Designing a minibinder against sarcosine oxidase subunit gamma

The starting design is a 73-residue minibinder that lays its first strand alongside a strand near the N-terminus of its target, sarcosine oxidase subunit gamma from Yoonia. All structures and binding outcomes here come from computation, and none has been measured.

Target sequence, possibly one domain of the protein: MARLIALGAFGDLLPLQVGDVTCTEVVRETLFSVAPYRGQQKAVSAGLKTQLGLTLPAVGRRRAAGDVICQWIGHDAWIVSAPVTLDGLAAVTDQSDGYATLEITGASVEAVLARLVPLDLRSATFKVNHTARSLLGHLPVSITRTGPQAFEVMVMRSMAASLVHDLQEAMTGVAARGSA

Starting design: SEYRRLVERVLEVLRSMGIPVEVEVRVKRPYSPRGFAVVADSREELREIARRLRRRGVRVRLVGNYLVILSLA

Here is the predicted structure of the unmutated complex.
Amino acid sequence: MARLIALGAFGDLLPLQVGDVTCTEVVRETLFSVAPYRGQQKAVSAGLKTQLGLTLPAVGRRRAAGDVICQWIGHDAWIVSAPVTLDGLAAVTDQSDGYATLEITGASVEAVLARLVPLDLRSATFKVNHTARSLLGHLPVSITRTGPQAFEVMVMRSMAASLVHDLQEAMTGVAARGSA
Amino acid sequence: SEYRRLVERVLEVLRSMGIPVEVEVRVKRPYSPRGFAVVADSREELREIARRLRRRGVRVRLVGNYLVILSLA
Repeated sequence: MARLIALGAFGDLLPLQVGDVTCTEVVRETLFSVAPYRGQQKAVSAGLKTQLGLTLPAVGRRRAAGDVICQWIGHDAWIVSAPVTLDGLAAVTDQSDGYATLEITGASVEAVLARLVPLDLRSATFKVNHTARSLLGHLPVSITRTGPQAFEVMVMRSMAASLVHDLQEAMTGVAARGSA
Repeated sequence: SEYRRLVERVLEVLRSMGIPVEVEVRVKRPYSPRGFAVVADSREELREIARRLRRRGVRVRLVGNYLVILSLA
């Protein structure tokens, strides 16, 4: 059954397909940053496990329980896609409106990202649920491998259009070479 | 506004095809009211909707199960 829906932070820029690479918006209704107070990481991890069924991942890692994620996003900070109560243990901030996330998938995805991201993203080095803070072009992003040919890219919401523009340009360049 | 005219044109086409749609498009996030799409399980249905919208001067982009509404031509 057809229905008309409102689009998220990327607006009519997504979904986008060029060649064998597709970008789609990842919609998470809530995002909370979690910054454990000094000495509290174990208690925070226990709280997350009790409340959400997942523990605090190591630096550079993401964990998921169903649709809920907890992902390292920088120096002593994680993002969690569900509400959590950690009073006295961590600074918890509602960031639901602060980020935009897309998934980029396809057989040429690593070739596309290689034009923009100065990391070795090959699957042997950057595995599923590995995450990193990096630049994508000039944009600060969190990039996470989610499958053999799938990554998520999270950016500050204000940069959502710039992210898509940079990806579209790289996707176009890769598609042009592949169609030789 | 141009968004109102665009939405009205899209709704006219959908109604003419006998497709029940919500009259009002709800914005998921108040800071990002800029865009909408028709979604359906049938790619063939979306192609027919796209054809009719294009005949009515609506620019669209079909990707997967999304028909993204871009603008009036």

Binder G35, A37 and V39 form backbone hydrogen bonds with target L7, I5 and R3, respectively. Beside this pairing, binder R61, V63, Y66, V68 and L70 cover the target loop from D12 to P15, while binder loops reach target A2, A6, R28 and R157.

Each mutant is made from, and compared with, the best design so far, called the working design. Residues belong to the binder unless marked as the target's.

1. Problem: How does G35→F + R61→Y + V68→Y fare? Solution: It ranks far lower, with no reliable pose. G35 pairs with target L7, R61 hydrogen-bonds to the backbone of target D12, L13 and P15, and V68 rests on that loop. Three aromatic rings may crowd the site, and tyrosine cannot reproduce arginine's spread of hydrogen-bond donors.

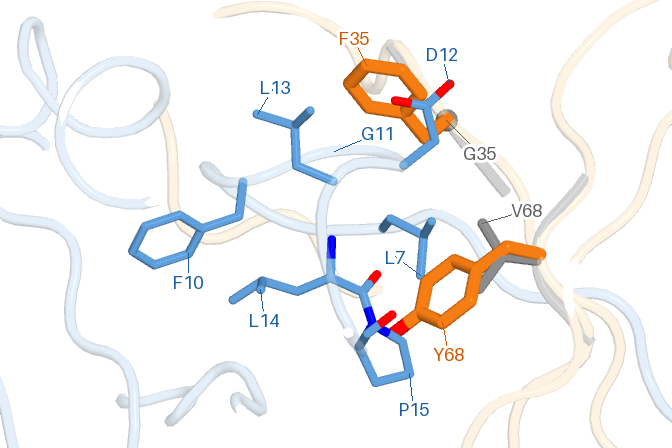
G35→F + V68→Y on the earlier pose near target L7, D12 and P15, with old side chains gray, new ones orange and target residues blue. Here and below, any dashes link polar atoms that lie close in one sampled model; the description keeps to bonds found in a majority of the models.

2. Problem: What does A40→I + D41→W do? Solution: The mutant comes out far behind in the prediction and cannot be placed with confidence. In the loop after the first strand, A40 touches target A2, while D41 has no lasting partner. There may be too little room here for larger hydrophobic side chains.

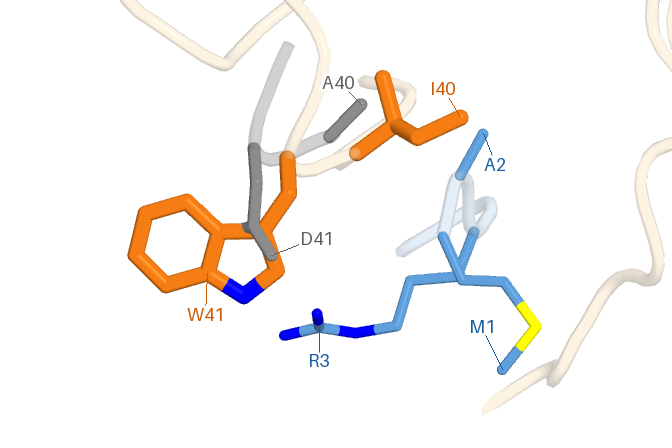
A40→I + D41→W on the earlier pose, beside target M1, A2 and R3.

3. Problem: Where does I19→F + G35→F + A40→L rank? Solution: Far lower, and its position on the target is uncertain. Loop residues I19 and A40 both meet target A2, and G35 pairs with target L7. All three mutations add bulk, which could obstruct the strand pairing, though their separate effects are unknown.

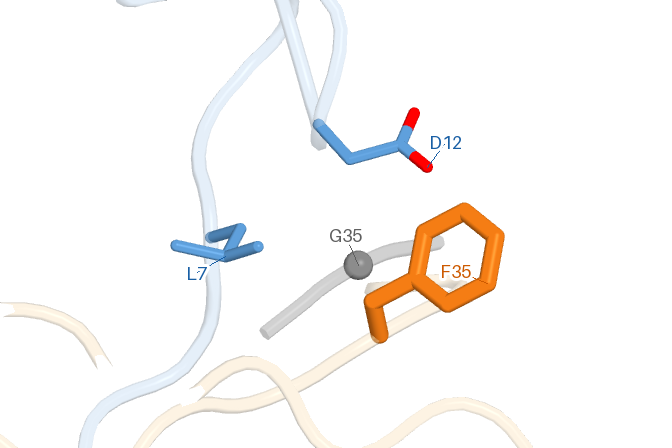
G35→F beside target L7 and D12.

4. Problem: What follows from V10→P + E45→G + I49→Y? Solution: This mutant ranks far higher and becomes the working design, carrying all three mutations forward. In the first helix, V10 only grazes target L4, whereas P10 sits against it. L11 joins that contact, and Y3 touches and hydrogen-bonds to target A6. In the second helix, G45 loses a faint contact with target A2, and Y49 stays as marginal there as I49. I19, V25 and S32 release target A2, A6 and R157, respectively. Proline often bends helices and may help enclose the target's leucine, but no mutant isolates its effect.

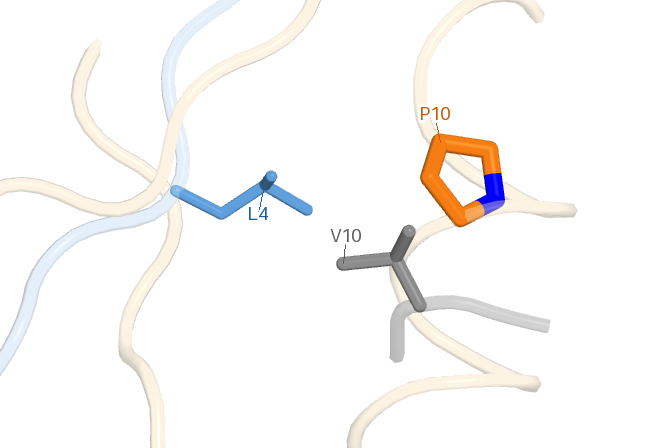
V10→P beside target L4, with the old binder laid onto the new pose.

5. Problem: How does A37→S + V63→F + V68→L compare? Solution: It underperforms by a wide margin in silico. S37 keeps the backbone bond to target I5 but loses alanine's nonpolar contacts with target I5 and L7. F63 extends from target P15 to L16 and Q17, and L68 trades target D12 for L7. A hydroxyl in a hydrophobic spot may cost more than these additions return.

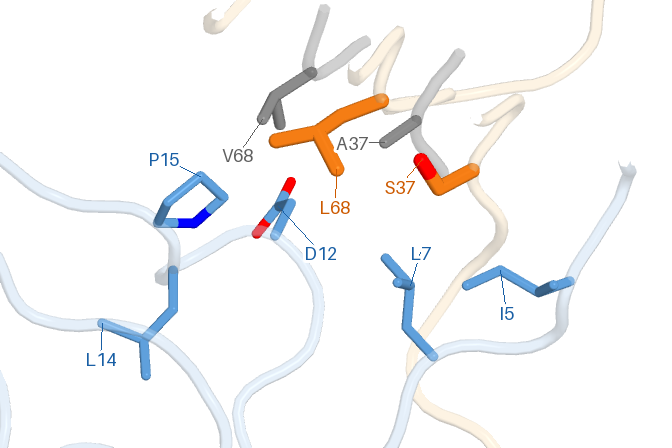
A37→S + V68→L among target I5, L7, D12 and P15.

6. Problem: What happens with K28→R + F36→G + A37→R? Solution: The prediction puts it far behind, without a dependable pose. In the working design, K28 forms a salt bridge with target E29, F36 covers target A6, and A37 nestles against target I5 and L7. R28 preserves the charge, so likelier causes are the lost ring and a long, charged side chain in alanine's place.

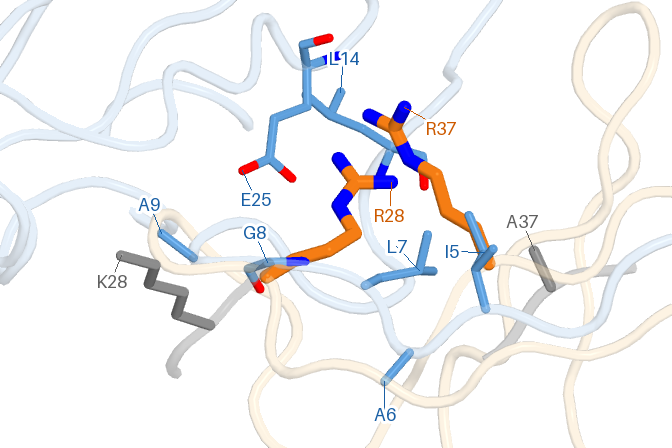
A37→R + K28→R on the earlier pose, near target I5, L7, A9 and E25.

7. Problem: What is the effect of P10→S + V21→I + R34→I? Solution: It ranks far lower, and no trustworthy complex emerges. P10 contacts target L4, V21 contacts target A2 and L4, and R34 forms a salt bridge with target D12. Serine offers less nonpolar surface and I34 cannot pair with a carboxylate, so either could contribute.

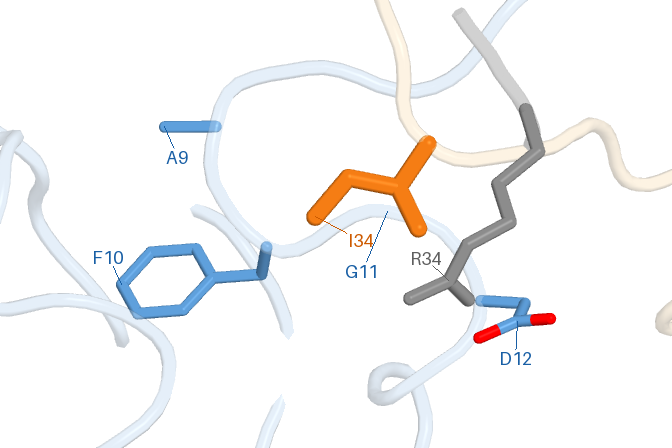
R34→I on the earlier pose, beside target A9 through D12.

8. Problem: How does V21→H + Y31→D + G35→F perform? Solution: It underperforms heavily in silico, with its placement unresolved. The mutations put polar groups where V21 meets target A2 and L4 and where Y31 meets target A9. G35, paired with target L7, again gains a ring. That position may need to stay small, although it is never changed alone.

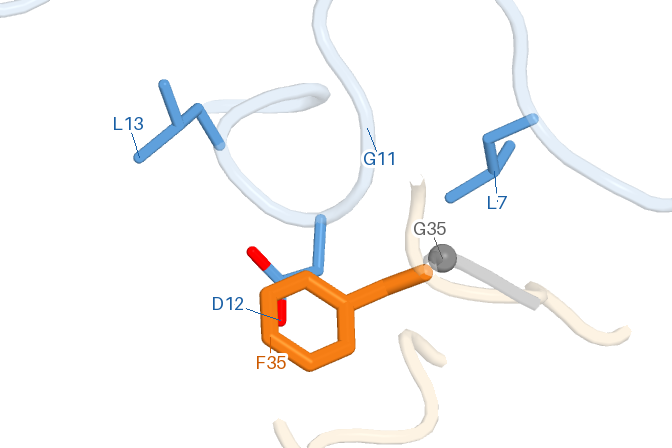
G35→F on the earlier pose, near target L7, G11, D12 and L13.

9. Problem: Where does E24→N + R29→S land? Solution: It comes out behind in the prediction. Loop residue N24 keeps the backbone bond to target L4 and the contact with target R3, but no longer reaches target I5. S29 replaces a salt bridge to target D97 with a hydrogen bond, and the link to target R157 disappears. Y3 also leaves target A6. Shorter side chains seem to cover this surface less well.

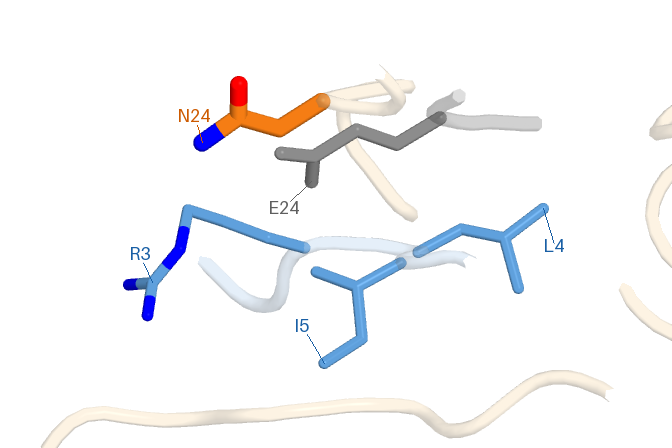
E24→N beside target R3, L4 and I5.

10. Problem: What comes of V39→Y + L70→E? Solution: The mutant ranks far lower. Y39 retains the backbone bond to target R3, but its side chain lies against that arginine instead of target I5. L70 leans on target D12, whereas E70 hardly reaches it. Lost hydrophobic contact and repulsion between carboxylates are both plausible causes.

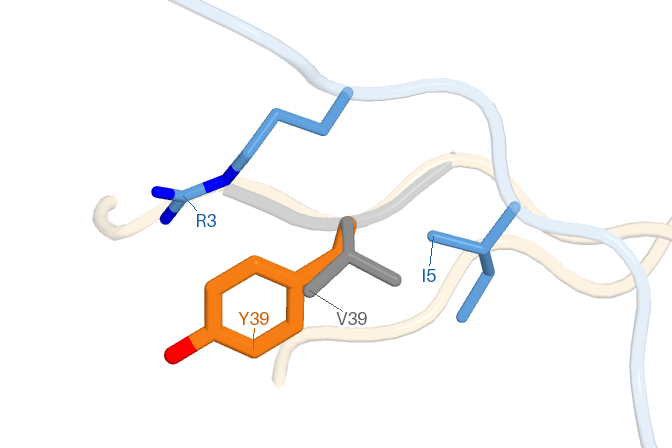
V39→Y beside target R3 and I5.

11. Problem: How does the design respond to L14→E + Y31→I + A40→D? Solution: It falls far behind in the prediction and has no convincing pose. Helix residue L14 helps cover target L4, Y31 touches target A9, and A40 skims target A2. A charge in the hydrophobic cluster around target L4 is a reasonable suspect, since burying a carboxylate is costly.

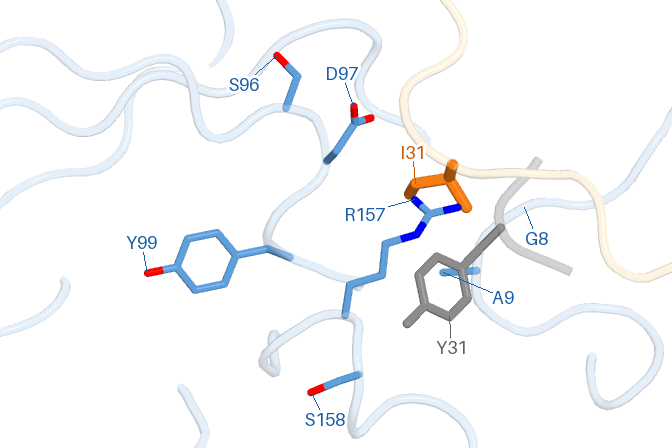
Y31→I on the earlier pose, near target G8, A9, D97 and R157.

12. Problem: What about L14→E + R61→K? Solution: It ranks far lower, leaving the binding geometry in doubt. Glutamate again replaces a leucine that contacts target L4. Lysine keeps the charge of R61 but lacks the branched group suited to bridging the backbone of target D12 and P15. Either mutation could be responsible.

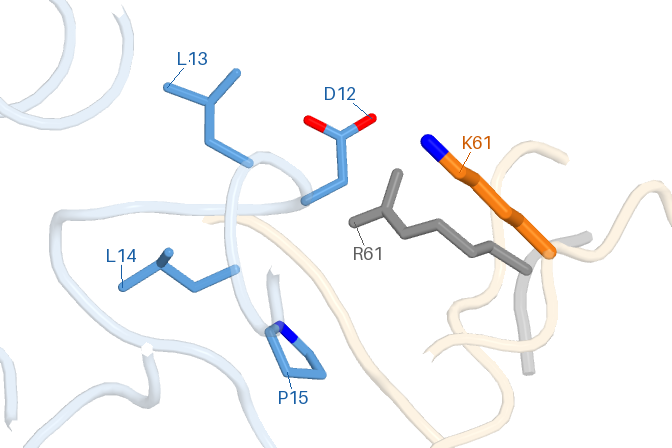
R61→K beside target D12 through P15.

13. Problem: How does E24→N + R61→H turn out? Solution: In silico, it underperforms greatly. E24 lies along target R3 to I5 and R61 bonds to target D12 and P15, but neither replacement holds a steady contact, and other contacts rearrange. The drop exceeds that of mutant 9, which shares N24, suggesting that histidine is a poor substitute for the longer arginine.

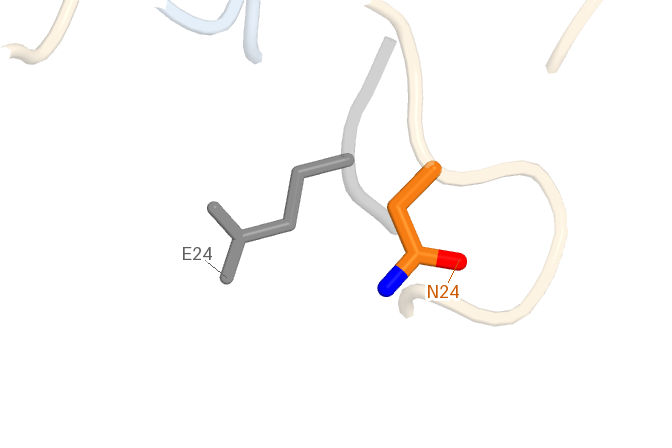
E24→N with the old binder laid onto the new pose and no target residue near enough to draw.

14. Problem: What results from L11→I + P30→A + V39→E? Solution: The mutant comes out far behind in the prediction, with no credible placement. L11, P30 and V39 make nonpolar contacts with target L4, A6 and I5, respectively. A charge beside target I5 may be the main difficulty, though the other mutations could also loosen the fit.

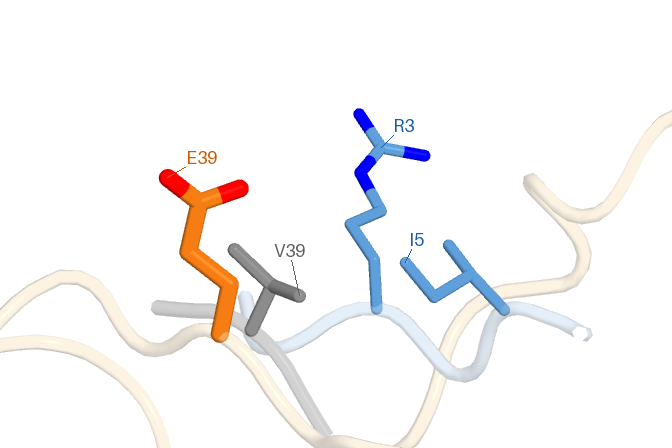
V39→E on the earlier pose, beside target R3 and I5.

15. Problem: Where does E22→F + A37→R + V38→Y stand? Solution: It ranks far lower and lacks a well-defined pose. E22 touches target M1 and pairs with the backbone of target A2 and L4, while V38 only brushes target A2 and R3. As in mutant 6, arginine probably fits poorly where A37 meets target I5 and L7.

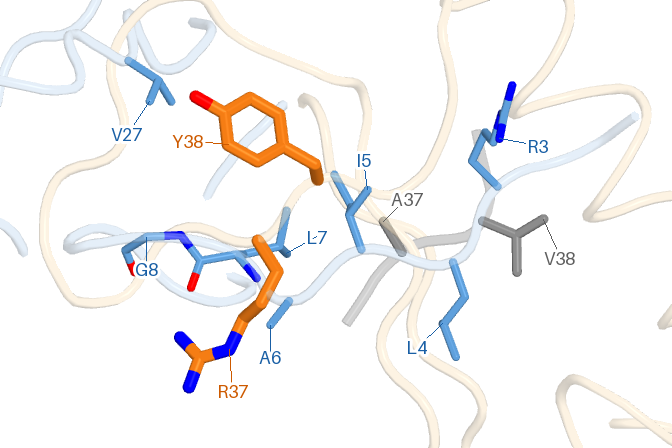
A37→R + V38→Y on the earlier pose, along target R3 through G8 and near target V27.

16. Problem: What does V23→M + S32→R + L70→N bring? Solution: The prediction leaves it far behind. M23 makes fuller contact with target L4 than valine does, and position 32 still has no stable partner. N70 largely withdraws from target D12, and Y3 loses target A6. Together with mutant 10, this hints that position 70 favors leucine over polar side chains.

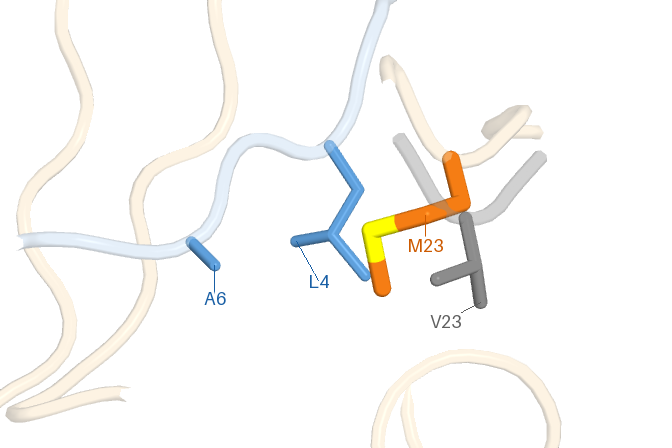
V23→M beside target L4 and A6.

17. Problem: How does Y31→F + A37→V measure up? Solution: It ranks lower. V37 keeps alanine's backbone bond and its contacts with target I5 and L7. The ring at position 31 moves from target A9 to A6, and K28 and R29 exchange some close contacts for backbone hydrogen bonds to target E29. These mixed changes do not clearly explain the result.

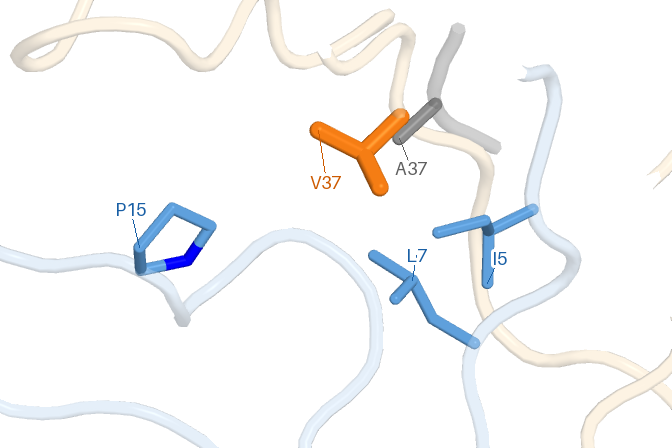
A37→V beside target I5, L7 and P15.

18. Problem: What happens with V7→Y + E24→L? Solution: It outperforms the working design in silico, and both mutations are kept. V7 only skims target L4 and A6, whereas Y7 extends from the first helix across target L4, I5 and A6. L24 preserves glutamate's contacts with target R3 and I5 and its backbone bond to target L4, suggesting that carbon surface matters more here than charge. R26 gains a backbone partner in target A6 as Y3 lets go. Neither mutation is tested alone.

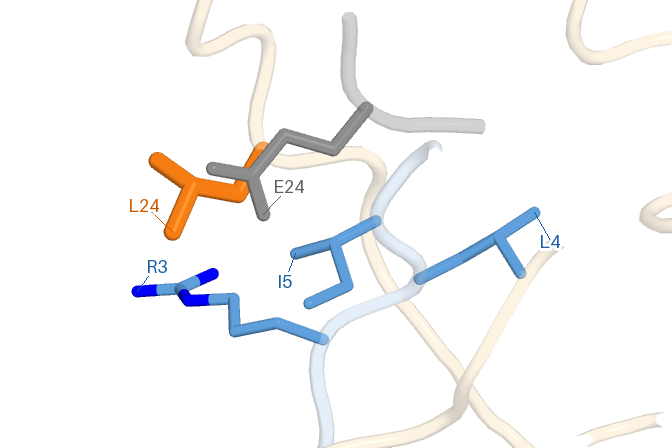
E24→L beside target R3, L4 and I5.

The best design overall is mutant 18, which carries V7→Y + V10→P + E24→L + E45→G + I49→Y. It ranks far higher than the start, and its interface is predicted with confidence.

Final design: SEYRRLYERPLEVLRSMGIPVEVLVRVKRPYSPRGFAVVADSREGLREYARRLRRRGVRVRLVGNYLVILSLA

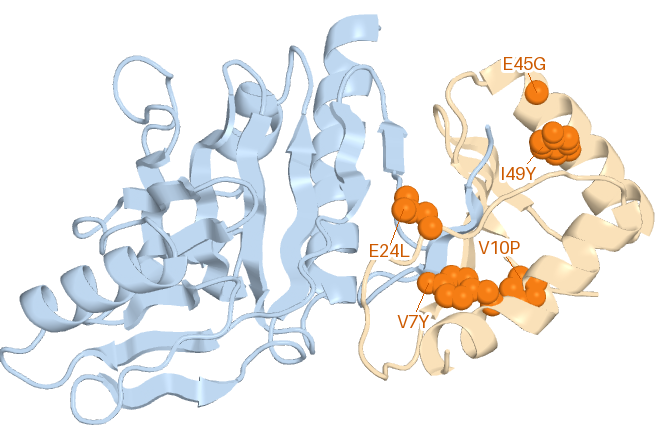
The final complex, with the target pale blue, the binder pale orange and side chains that differ from the start as orange spheres.

The predictions favor a binder that holds the target's N-terminal strand from both sides. R34, G35, A37 and V39 pair with the backbone of target L7, I5 and R3, while E22, L24 and R26 hydrogen-bond to target A2, L4 and A6. Largely hydrophobic side chains complete the fit: Y7, P10, L11, L14, V21 and F36 surround target L4, and L24, A37, V39 and Y66 cover target I5. Farther out, the favored designs keep arginine at 61 for the backbone of target D12, arginine at 29 for the charge of target D97, and nonpolar residues at 63, 68 and 70 against target P15 and D12.

The predictions disfavor bulk at 35, anything tried in place of alanine at 37, a negative charge at 14 or 39, asparagine at 24, replacements for R61, and polar residues at 70. Because every mutant combines mutations, these preferences are inferences, firmest where several mutants agree.